Mutating a nanobody against mitochondrial ATP synthase factor B

The target was mitochondrial ATP synthase regulatory component factor B.

Target sequence: MYRGFDHLDGLTCVEEIKLNKCIYIEDACLERLSSIENLHESLYMMEVVSCGNVTDRGVIALHKLRNLEYLFLSDLPGIKDKQTTVDRLKTALPRLDIALDLD

Starting nanobody, numbered sequentially along the chain: QVQLVESGGGLVQAGASLRLSCAASGSNSRTFIKTMGWYRQAPGKQRELVAAIRSHRGRTNYADSVKGRFTISRDRAKNMVYLQMNSLKPEDTAVYYCNFEYFYGSLELESWGQGTQVTVSS

In silico complex, binder last:
């Protein structure tokens, strides 16, 4: 079983994380990832694509990644209100570029 | 795709300065420019990195041979990247190429300009 992102606590230079077709990833995993202090400084790019157990809650948690500059979101059937999710992220991270499958 | 057009090359004497410009067009809402750079290729030599600037924190990287003489900069509003080349030497003679590395959704892509000739006479 994938143990989430516990292994990233010791990493000091992770700048890009791509999650594609990660069926075991759910909101709690994104919340845990977003709480890793090292990533607050280093992570500037993230992709979440085809992760069926991710919802608005998990995506909104990414606001804690204060240096995030680019977020690609696609094929996320658990997202109920994409516009509200984007608006909340951009409010917390005004310089974040969010690319959606819809646009 | 992102298209790049360089300008500013020419023939100058050793010790002179030139400013190269690179104009980018064709980006849209899916495009995130990751790294902008200048490379050069002299006859019979391999293309080498001259200078790069990252969008993330604006960090720069320079070839040892140009440190202190060349400065890379960008104008985000105009989608331009520049290379200020001071104290030019004959060894700087090359075709200079602009390169952008960028995300387009999930894709990682790069674009190259056509190149601009810089010739430094002794």
């Amino acid at each position: 079983m994938y143990r989430g992102f516990d292994h990233l606590d010791g990493l000091t230079c992770v700048e890009e994380i791509k999650l594609n077709k990660c069926i075991y990833i759910e909101d709690a995993c994104l919340e845990r990832l977003s709480s890793i202090e090292n990533l607050h400084e280093s992570l500037y790019m993230m992709e979440v694509v085809s992760c069926g157990n991710v919802t608005d809650r998990g995506v909104i948690a990414l606001h804690k990644l204060r240096n995030l500059e680019y977020l690609f979101l696609s094929d996320l059937p658990g997202i109920k209100d994409k516009q509200t999710t984007v608006d909340r992220l951009k409010t917390a991270l005004p310089r974040l570029d969010i690319a959606l499958d819809l646009d | 795709q992102v298209q790049l057009v360089e300008s500013g090359g020419g023939l100058v004497q050793a010790g002179a300065s030139l400013r190269l410009s690179c104009a980018a067009s064709g980006s849209n809402s899916r495009t995130f420019i990751k790294t902008m750079g200048w490379y050069r290729q002299a006859p019979g030599k391999q293309r080498e990195l001259v200078a790069a600037i990252r969008s993330h924190r604006g960090r720069t990287n320079y070839a040892d041979s140009v440190k202190g003489r060349f400065t890379i900069s960008r104008d985000r509003a105009k989608n331009m990247v520049y290379l200020q080349m001071n104290s030019l030497k004959p060894e700087d003679t090359a075709v200079y190429y602009c390169n952008f590395e960028y995300f387009y959704g999930s894709l990682e892509l790069e674009s190259w300009g056509q190149g601009t000739q810089v010739t430094v006479s002794s």

All structures and changes in binding were predicted by computation, and none was confirmed by measurement.

The first step put tyrosine in place of the binder's Gly105, a CDR3 residue whose backbone hydrogen-bonded to target Tyr70. Against the starting design, which served as the reference, the predicted verdict was a loss. Tyr105 kept the hydrogen bond and added packing against target Phe72 and Ala99, so the contacts did not explain the result.

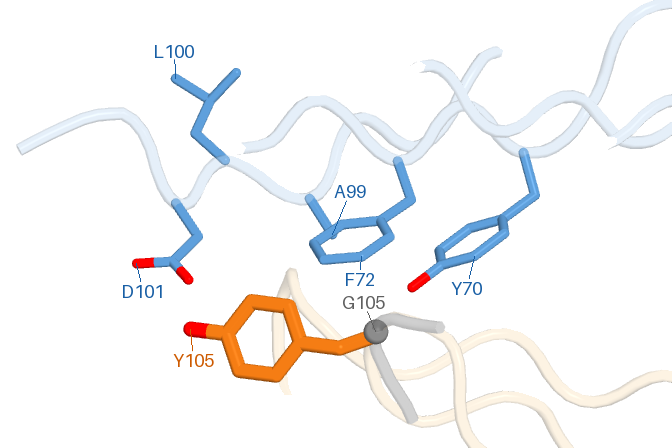
Tyrosine in place of Gly105 near target Tyr70, Phe72 and Ala99, with the old side chain gray, the new one orange and target residues blue. The close-ups each come from a single predicted structure, whose polar contacts are dashed; the description keeps to bonds found in a majority of the models.

Next came asparagine in place of Arg30 in CDR1, which also made a backbone hydrogen bond to target Tyr70. This binder was predicted to outperform the reference and became the new one. Asn30 kept the bond and lay against target Ala99 and Leu102, while binder Tyr104 gained contact with Leu102. A short, neutral side chain probably fitted this nonpolar patch better than a long, charged one.

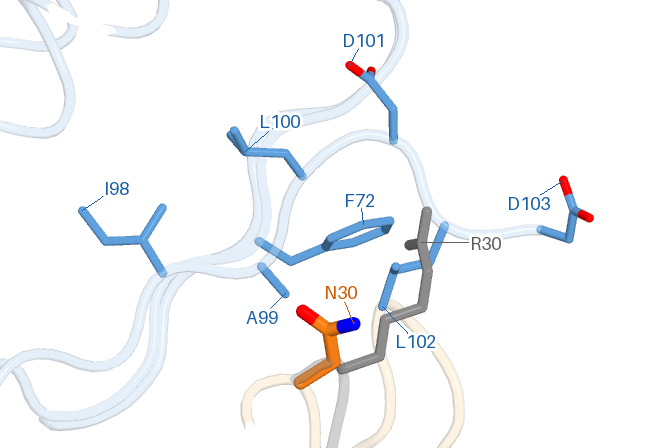
Asparagine in place of Arg30 near target Ala99, Leu100 and Leu102.

The following step combined lysine in place of Asn30 with aspartate in place of Tyr104 in CDR3, the two residues resting on target Leu102. With both introduced, the prediction was impaired binding. Lys30 retained the Tyr70 bond and the Ala99 contact, Asp104 only grazed Tyr70, and neither packed against Leu102. Charged groups may have been poor partners for that leucine, though the two effects could not be separated.

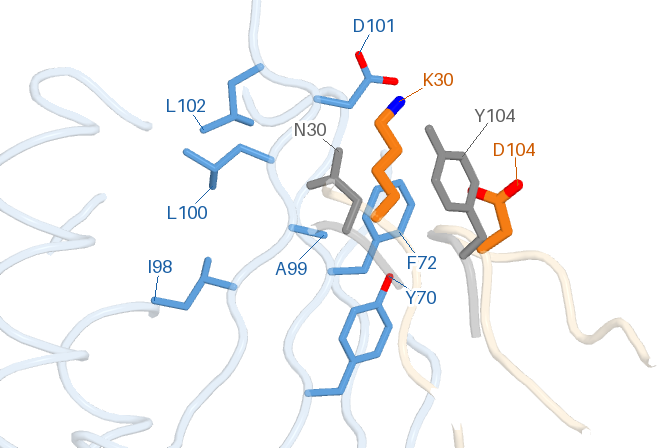
Lysine in place of Asn30 and aspartate in place of Tyr104 near target Tyr70, Ala99 and Leu102.

Another variant carried asparagine in place of Gly105, the CDR3 residue bonded through its backbone to target Tyr70. Predicted affinity fell far below the reference, and no reliable bound arrangement emerged. Glycine permits backbone angles that other residues disfavor, and the loop may have depended on that freedom.

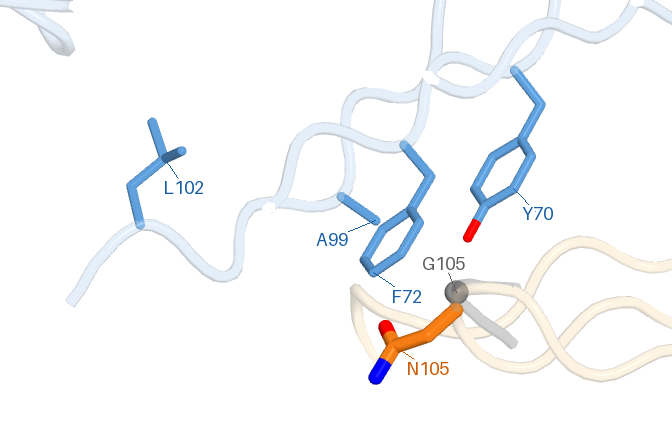
Asparagine in place of Gly105 near target Tyr70, Phe72 and Ala99.

In CDR1, glutamate in place of Ser29 was paired with tyrosine in place of Phe32. The serine had no lasting target contact, while the phenylalanine lay against target Tyr44, Glu69 and Tyr70. The computed verdict was a gain, and this design became the reference. Tyr32 kept that packing and added a hydrogen bond to Glu69, Glu29 brushed target Tyr70, Asp97, Ile98 and Ala99, and binder Asn30 lost its Ala99 contact. Tyrosine's hydroxyl, offered to a nearby carboxylate, was a plausible source of the gain, but neither mutation was tested alone.

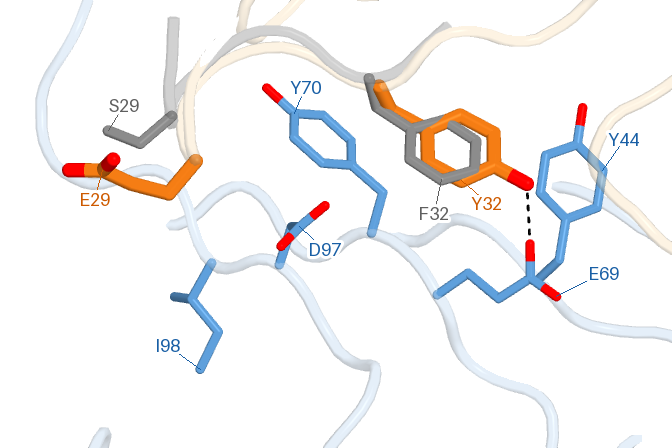
Tyrosine in place of Phe32 and glutamate in place of Ser29 near target Tyr44, Glu69, Tyr70 and Asp97.

Arginine was then tried in place of Tyr104, which leaned on target Leu102. This binder was predicted to underperform the reference. Arg104 made only glancing contact with target Tyr70 and Leu102. Together with the earlier aspartate variant, this suggested that an aromatic ring covered the leucine better than a side chain of either charge.

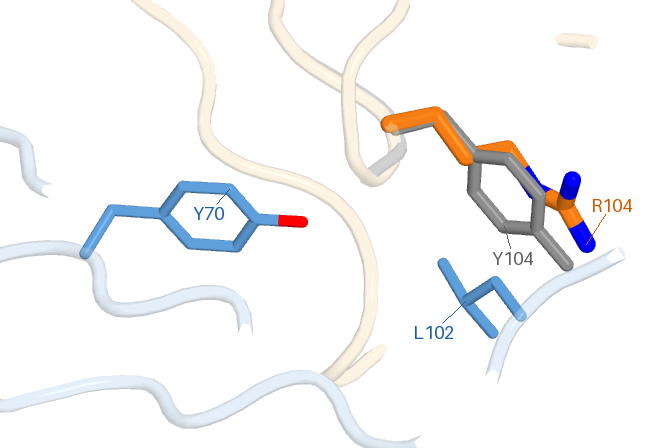
Arginine in place of Tyr104 near target Tyr70 and Leu102.

The next step put phenylalanine in place of Asn30 and lysine in place of Tyr32. Asn30 had bonded to target Tyr70 and touched Leu102, and Tyr32 had nestled among target Tyr44, Glu69 and Tyr70. With these mutations, the forecast was severely impaired binding, and the nanobody could not be placed with confidence. Lysine might have paired with Glu69 but lacked a ring for the tyrosines, and phenylalanine may have crowded position 30. Either could have been responsible.

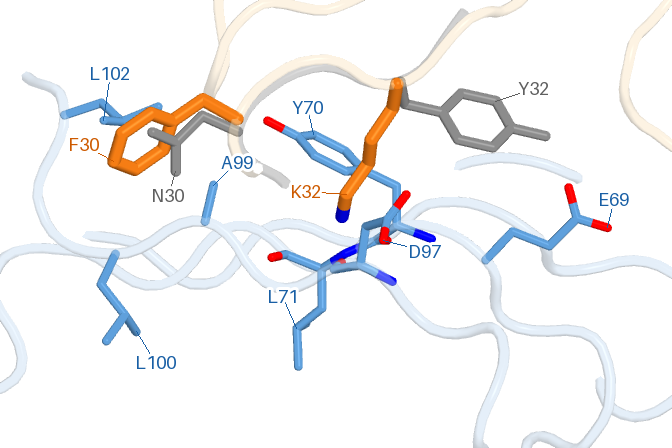
Lysine in place of Tyr32 and phenylalanine in place of Asn30, overlaid on the reference pose near target Glu69, Tyr70 and Leu102.

A CDR2 variant had glycine in place of Arg54 and tyrosine in place of Arg59. Both arginines formed salt bridges with target Glu15 in the reference. Computed affinity decreased sharply, and the binding position became uncertain. Removing both positive partners of that glutamate was the likely cause, although their separate worth remained unknown.

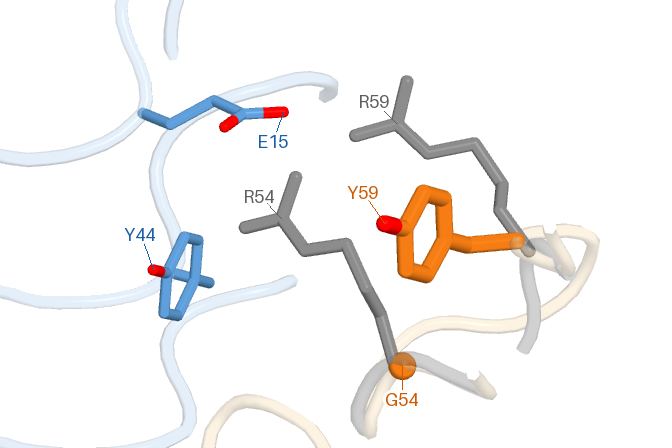
Glycine in place of Arg54 and tyrosine in place of Arg59, overlaid on the reference pose near target Glu15 and Tyr44.

Also in CDR2, glycine was tested in place of His56, which rested against target Tyr44. The predicted verdict was a large loss, with no dependable model of the complex. Glycine left no ring to meet the tyrosine and may also have loosened the loop.

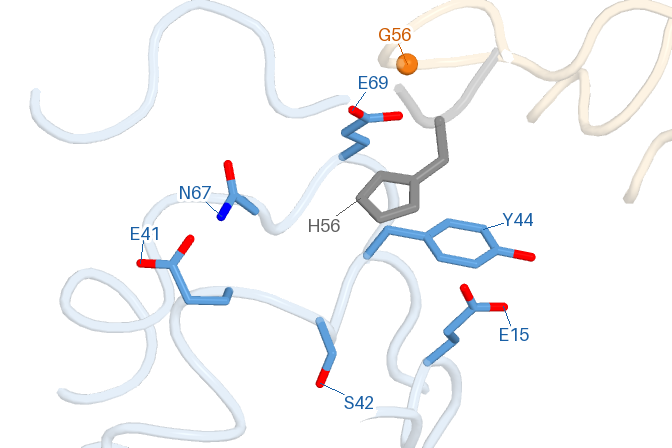
Glycine in place of His56, overlaid on the reference pose near target Glu15, Tyr44 and Glu69.

In CDR3, leucine in place of Phe103 accompanied valine in place of Gly105. The phenylalanine contacted target Tyr44, Met45 and Tyr70, and the glycine backbone bonded to Tyr70. This binder was predicted to fall far short of the reference and found no convincing pose. Leucine may have filled the aromatic site poorly, but other replacements of Gly105 had already fared badly, so the branched valine alone might have accounted for it.

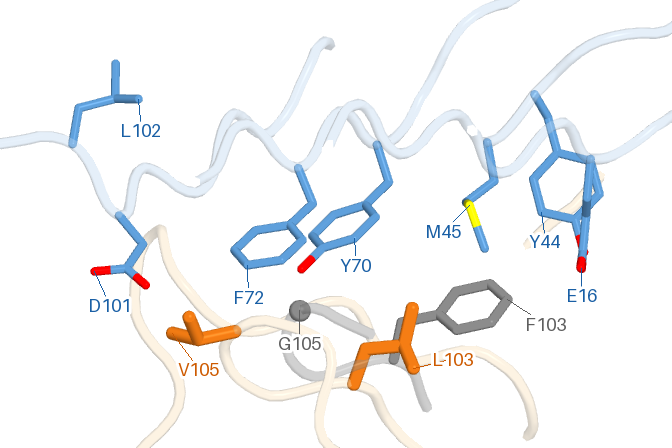
Leucine in place of Phe103 and valine in place of Gly105 near target Tyr44, Met45, Tyr70 and Phe72.

A further step introduced leucine in place of both His56, the neighbor of target Tyr44, and Ser106, a CDR3 residue hydrogen-bonded to target Glu47. The expected result was heavily impaired binding, and the complex could not be modelled reliably. Leucine offers neither a flat ring nor a side-chain hydrogen bond, so either site could have suffered.

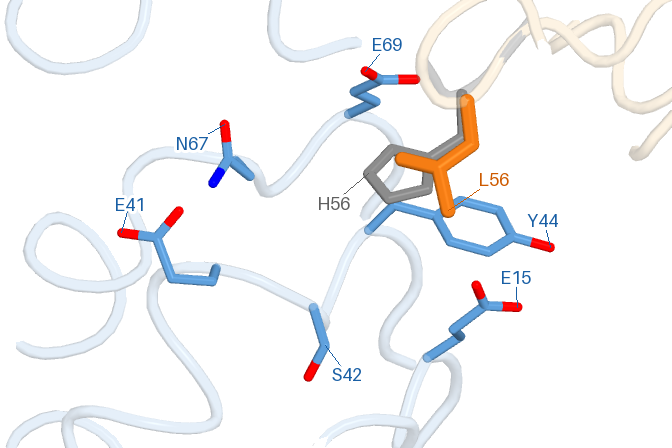
Leucine in place of His56, overlaid on the reference pose near target Glu15, Tyr44 and Glu69.

The next variant had leucine in place of Glu29, which only skimmed target Tyr70, Asp97, Ile98 and Ala99. Modelled affinity decreased relative to the reference. Leu29 still brushed Tyr70, Asp97 and Ile98, and so small a change in contacts explained little. A polar residue may simply have suited this edge of the interface better.

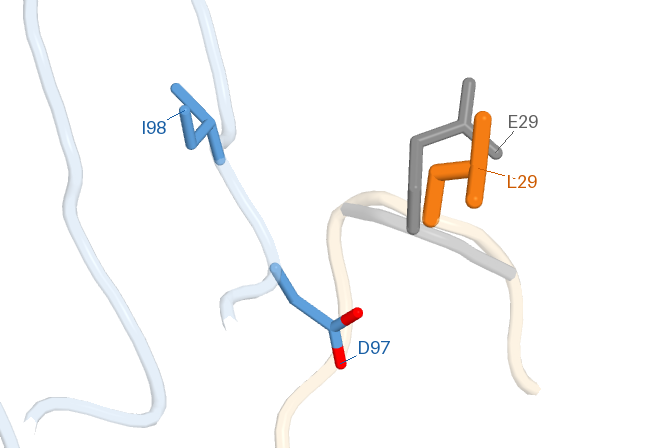
Leucine in place of Glu29 near target Asp97 and Ile98.

Glycine in place of Phe103 was then tested with aspartate in place of Glu108, both in CDR3. Phe103 sat against target Tyr44, Met45 and Tyr70, while Glu108 formed a salt bridge with target Lys18 despite lying near the like-charged Glu16. The computed verdict was a heavy loss, with no trustworthy placement of the binder. Removing the ring probably left a hollow, and the shorter acid may have missed the lysine, but their shares could not be told apart.

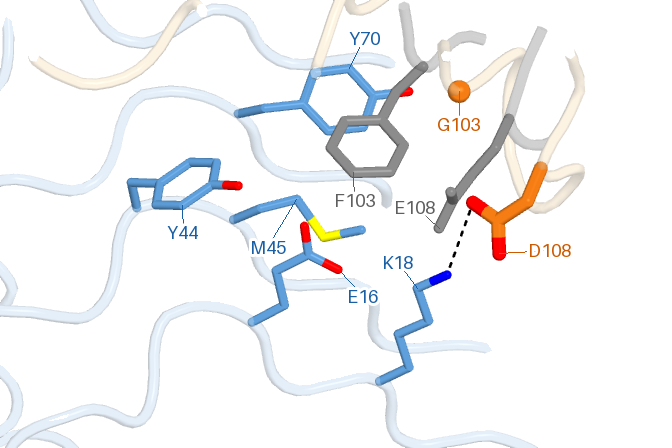
Glycine in place of Phe103 and aspartate in place of Glu108 near target Lys18, Tyr44, Met45 and Tyr70.

Alanine in place of Gly105 added just a methyl group to the residue whose backbone bonded to target Tyr70. This binder was predicted to perform far below the reference. Ala105 touched target Phe72, but the hydrogen bond was gone. Bulk alone could not be the reason, because the much larger tyrosine had kept the bond at a smaller cost, albeit in the starting design. A preference for glycine's backbone freedom was more consistent with all the replacements.

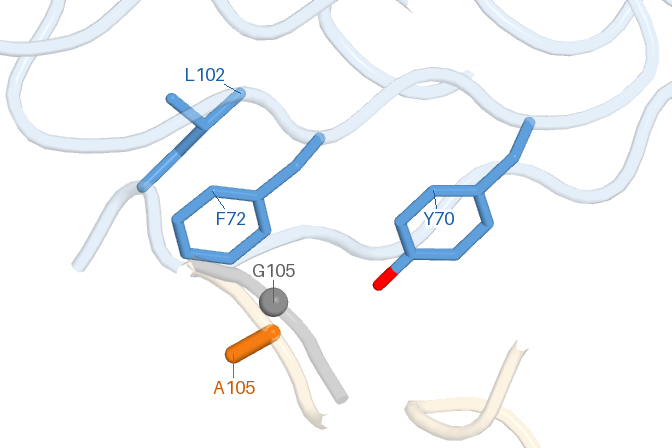
Alanine in place of Gly105 near target Tyr70, Phe72 and Leu102.

Another step placed aspartate at both Ser106, which hydrogen-bonded to target Glu47, and Glu108, which paired with target Lys18. With these introduced, the prediction was greatly impaired binding. Asp106 lay against target Phe72 without the Glu47 bond, Asp108 held no stable contact, and binder Lys34 lost its salt bridge to target Glu16. Glu47 probably repelled the new charge at 106, while the acid at 108 seemed too short for Lys18, and together they may have disturbed the neighboring ion pair.

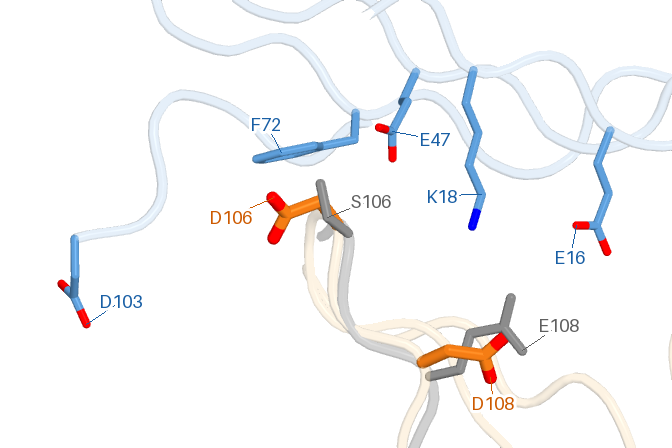
Aspartate in place of Ser106 and Glu108 near target Glu16, Lys18, Glu47 and Phe72.

A variant in CDR2 combined leucine in place of Arg54, a salt-bridge partner of target Glu15, with tyrosine in place of Ser55, which scarcely reached target Glu69. Predicted affinity dropped steeply, and no credible bound structure was found. Keeping binder Arg59 was not enough, which hinted that Arg54 mattered in its own right, though crowding by Tyr55 could not be excluded.

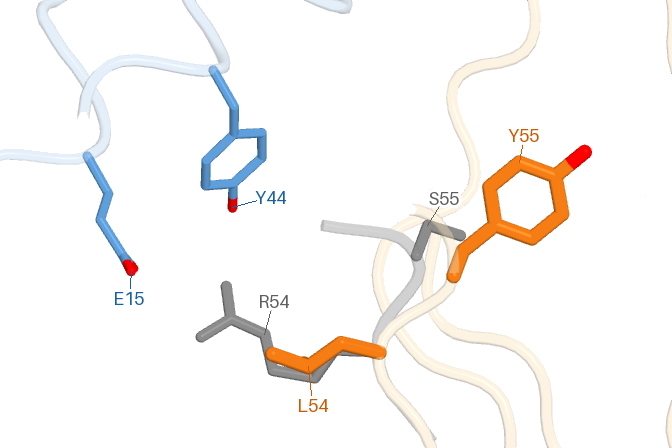
Leucine in place of Arg54 and tyrosine in place of Ser55, overlaid on the reference pose near target Glu15 and Tyr44.

Leucine was next tried in place of Lys34, the CDR1 residue that formed a salt bridge with target Glu16. The modelled verdict was a large loss, and the binder's position was unresolved. This single mutation suggested that the positive charge was important, perhaps also because it offset the repulsion between target Glu16 and binder Glu108.

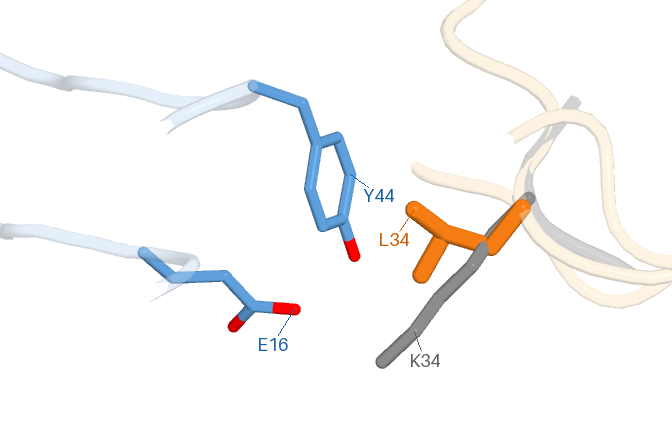
Leucine in place of Lys34, overlaid on the reference pose near target Glu16 and Tyr44.

Proline was tested in place of Thr31, a CDR1 residue in faint contact with target Tyr70 and Asp97. This binder was predicted to trail the reference by a wide margin. Pro31 had no persistent target contact, binder Asn30 lost its bond to target Tyr70, and both Asn30 and binder Tyr104 came away from target Leu102. Proline restricts the backbone and lacks an amide hydrogen, so it probably reshaped the loop and displaced its neighbors.

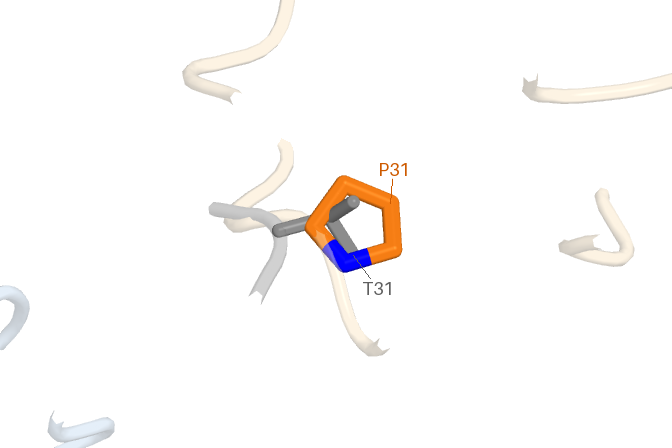
Proline in place of Thr31, with no target residue near enough to be drawn.

The best design overall carried glutamate in place of Ser29, asparagine in place of Arg30 and tyrosine in place of Phe32. It was predicted to bind far better than the starting nanobody, although its modelled interface was only moderately confident.

Final sequence: QVQLVESGGGLVQAGASLRLSCAASGSNENTYIKTMGWYRQAPGKQRELVAAIRSHRGRTNYADSVKGRFTISRDRAKNMVYLQMNSLKPEDTAVYYCNFEYFYGSLELESWGQGTQVTVSS

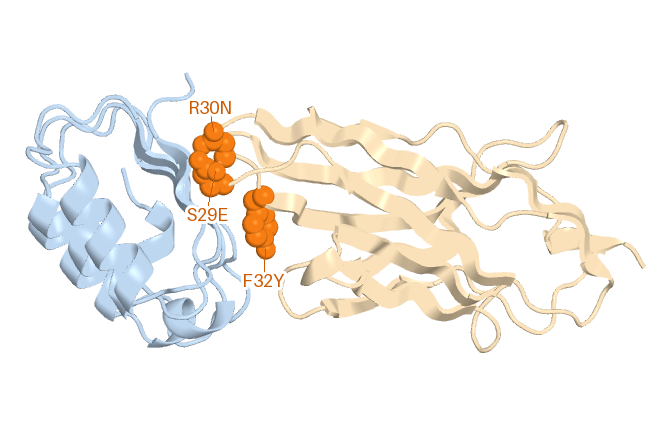
The whole final complex, with the target pale blue, the binder pale orange and the side chains that differ from the start as orange spheres.

The predictions favored a binder that met the target's Tyr44 and Tyr70 with rings, supplied by Tyr32, His56 and Phe103, with Tyr32 also hydrogen-bonding to target Glu69. Binder Asn30 and Gly105 held target Tyr70 through backbone hydrogen bonds, and the compact Asn30 joined the aromatic Tyr104 in covering target Leu102. The charged and polar contacts called for Lys34 opposite target Glu16, Arg54 and Arg59 opposite Glu15, a small hydrogen-bond donor at 106 for Glu47, and the full length of Glu108 for Lys18. Glutamate was preferred to leucine at 29. Support for binder positions 54, 59, 103, 106 and 108 came only from paired mutations and was therefore less certain.

The predictions argued against replacing binder Gly105, putting proline at 31, placing charged side chains at 30 or 104, and stripping away the rings or the positive partners of the target's glutamates.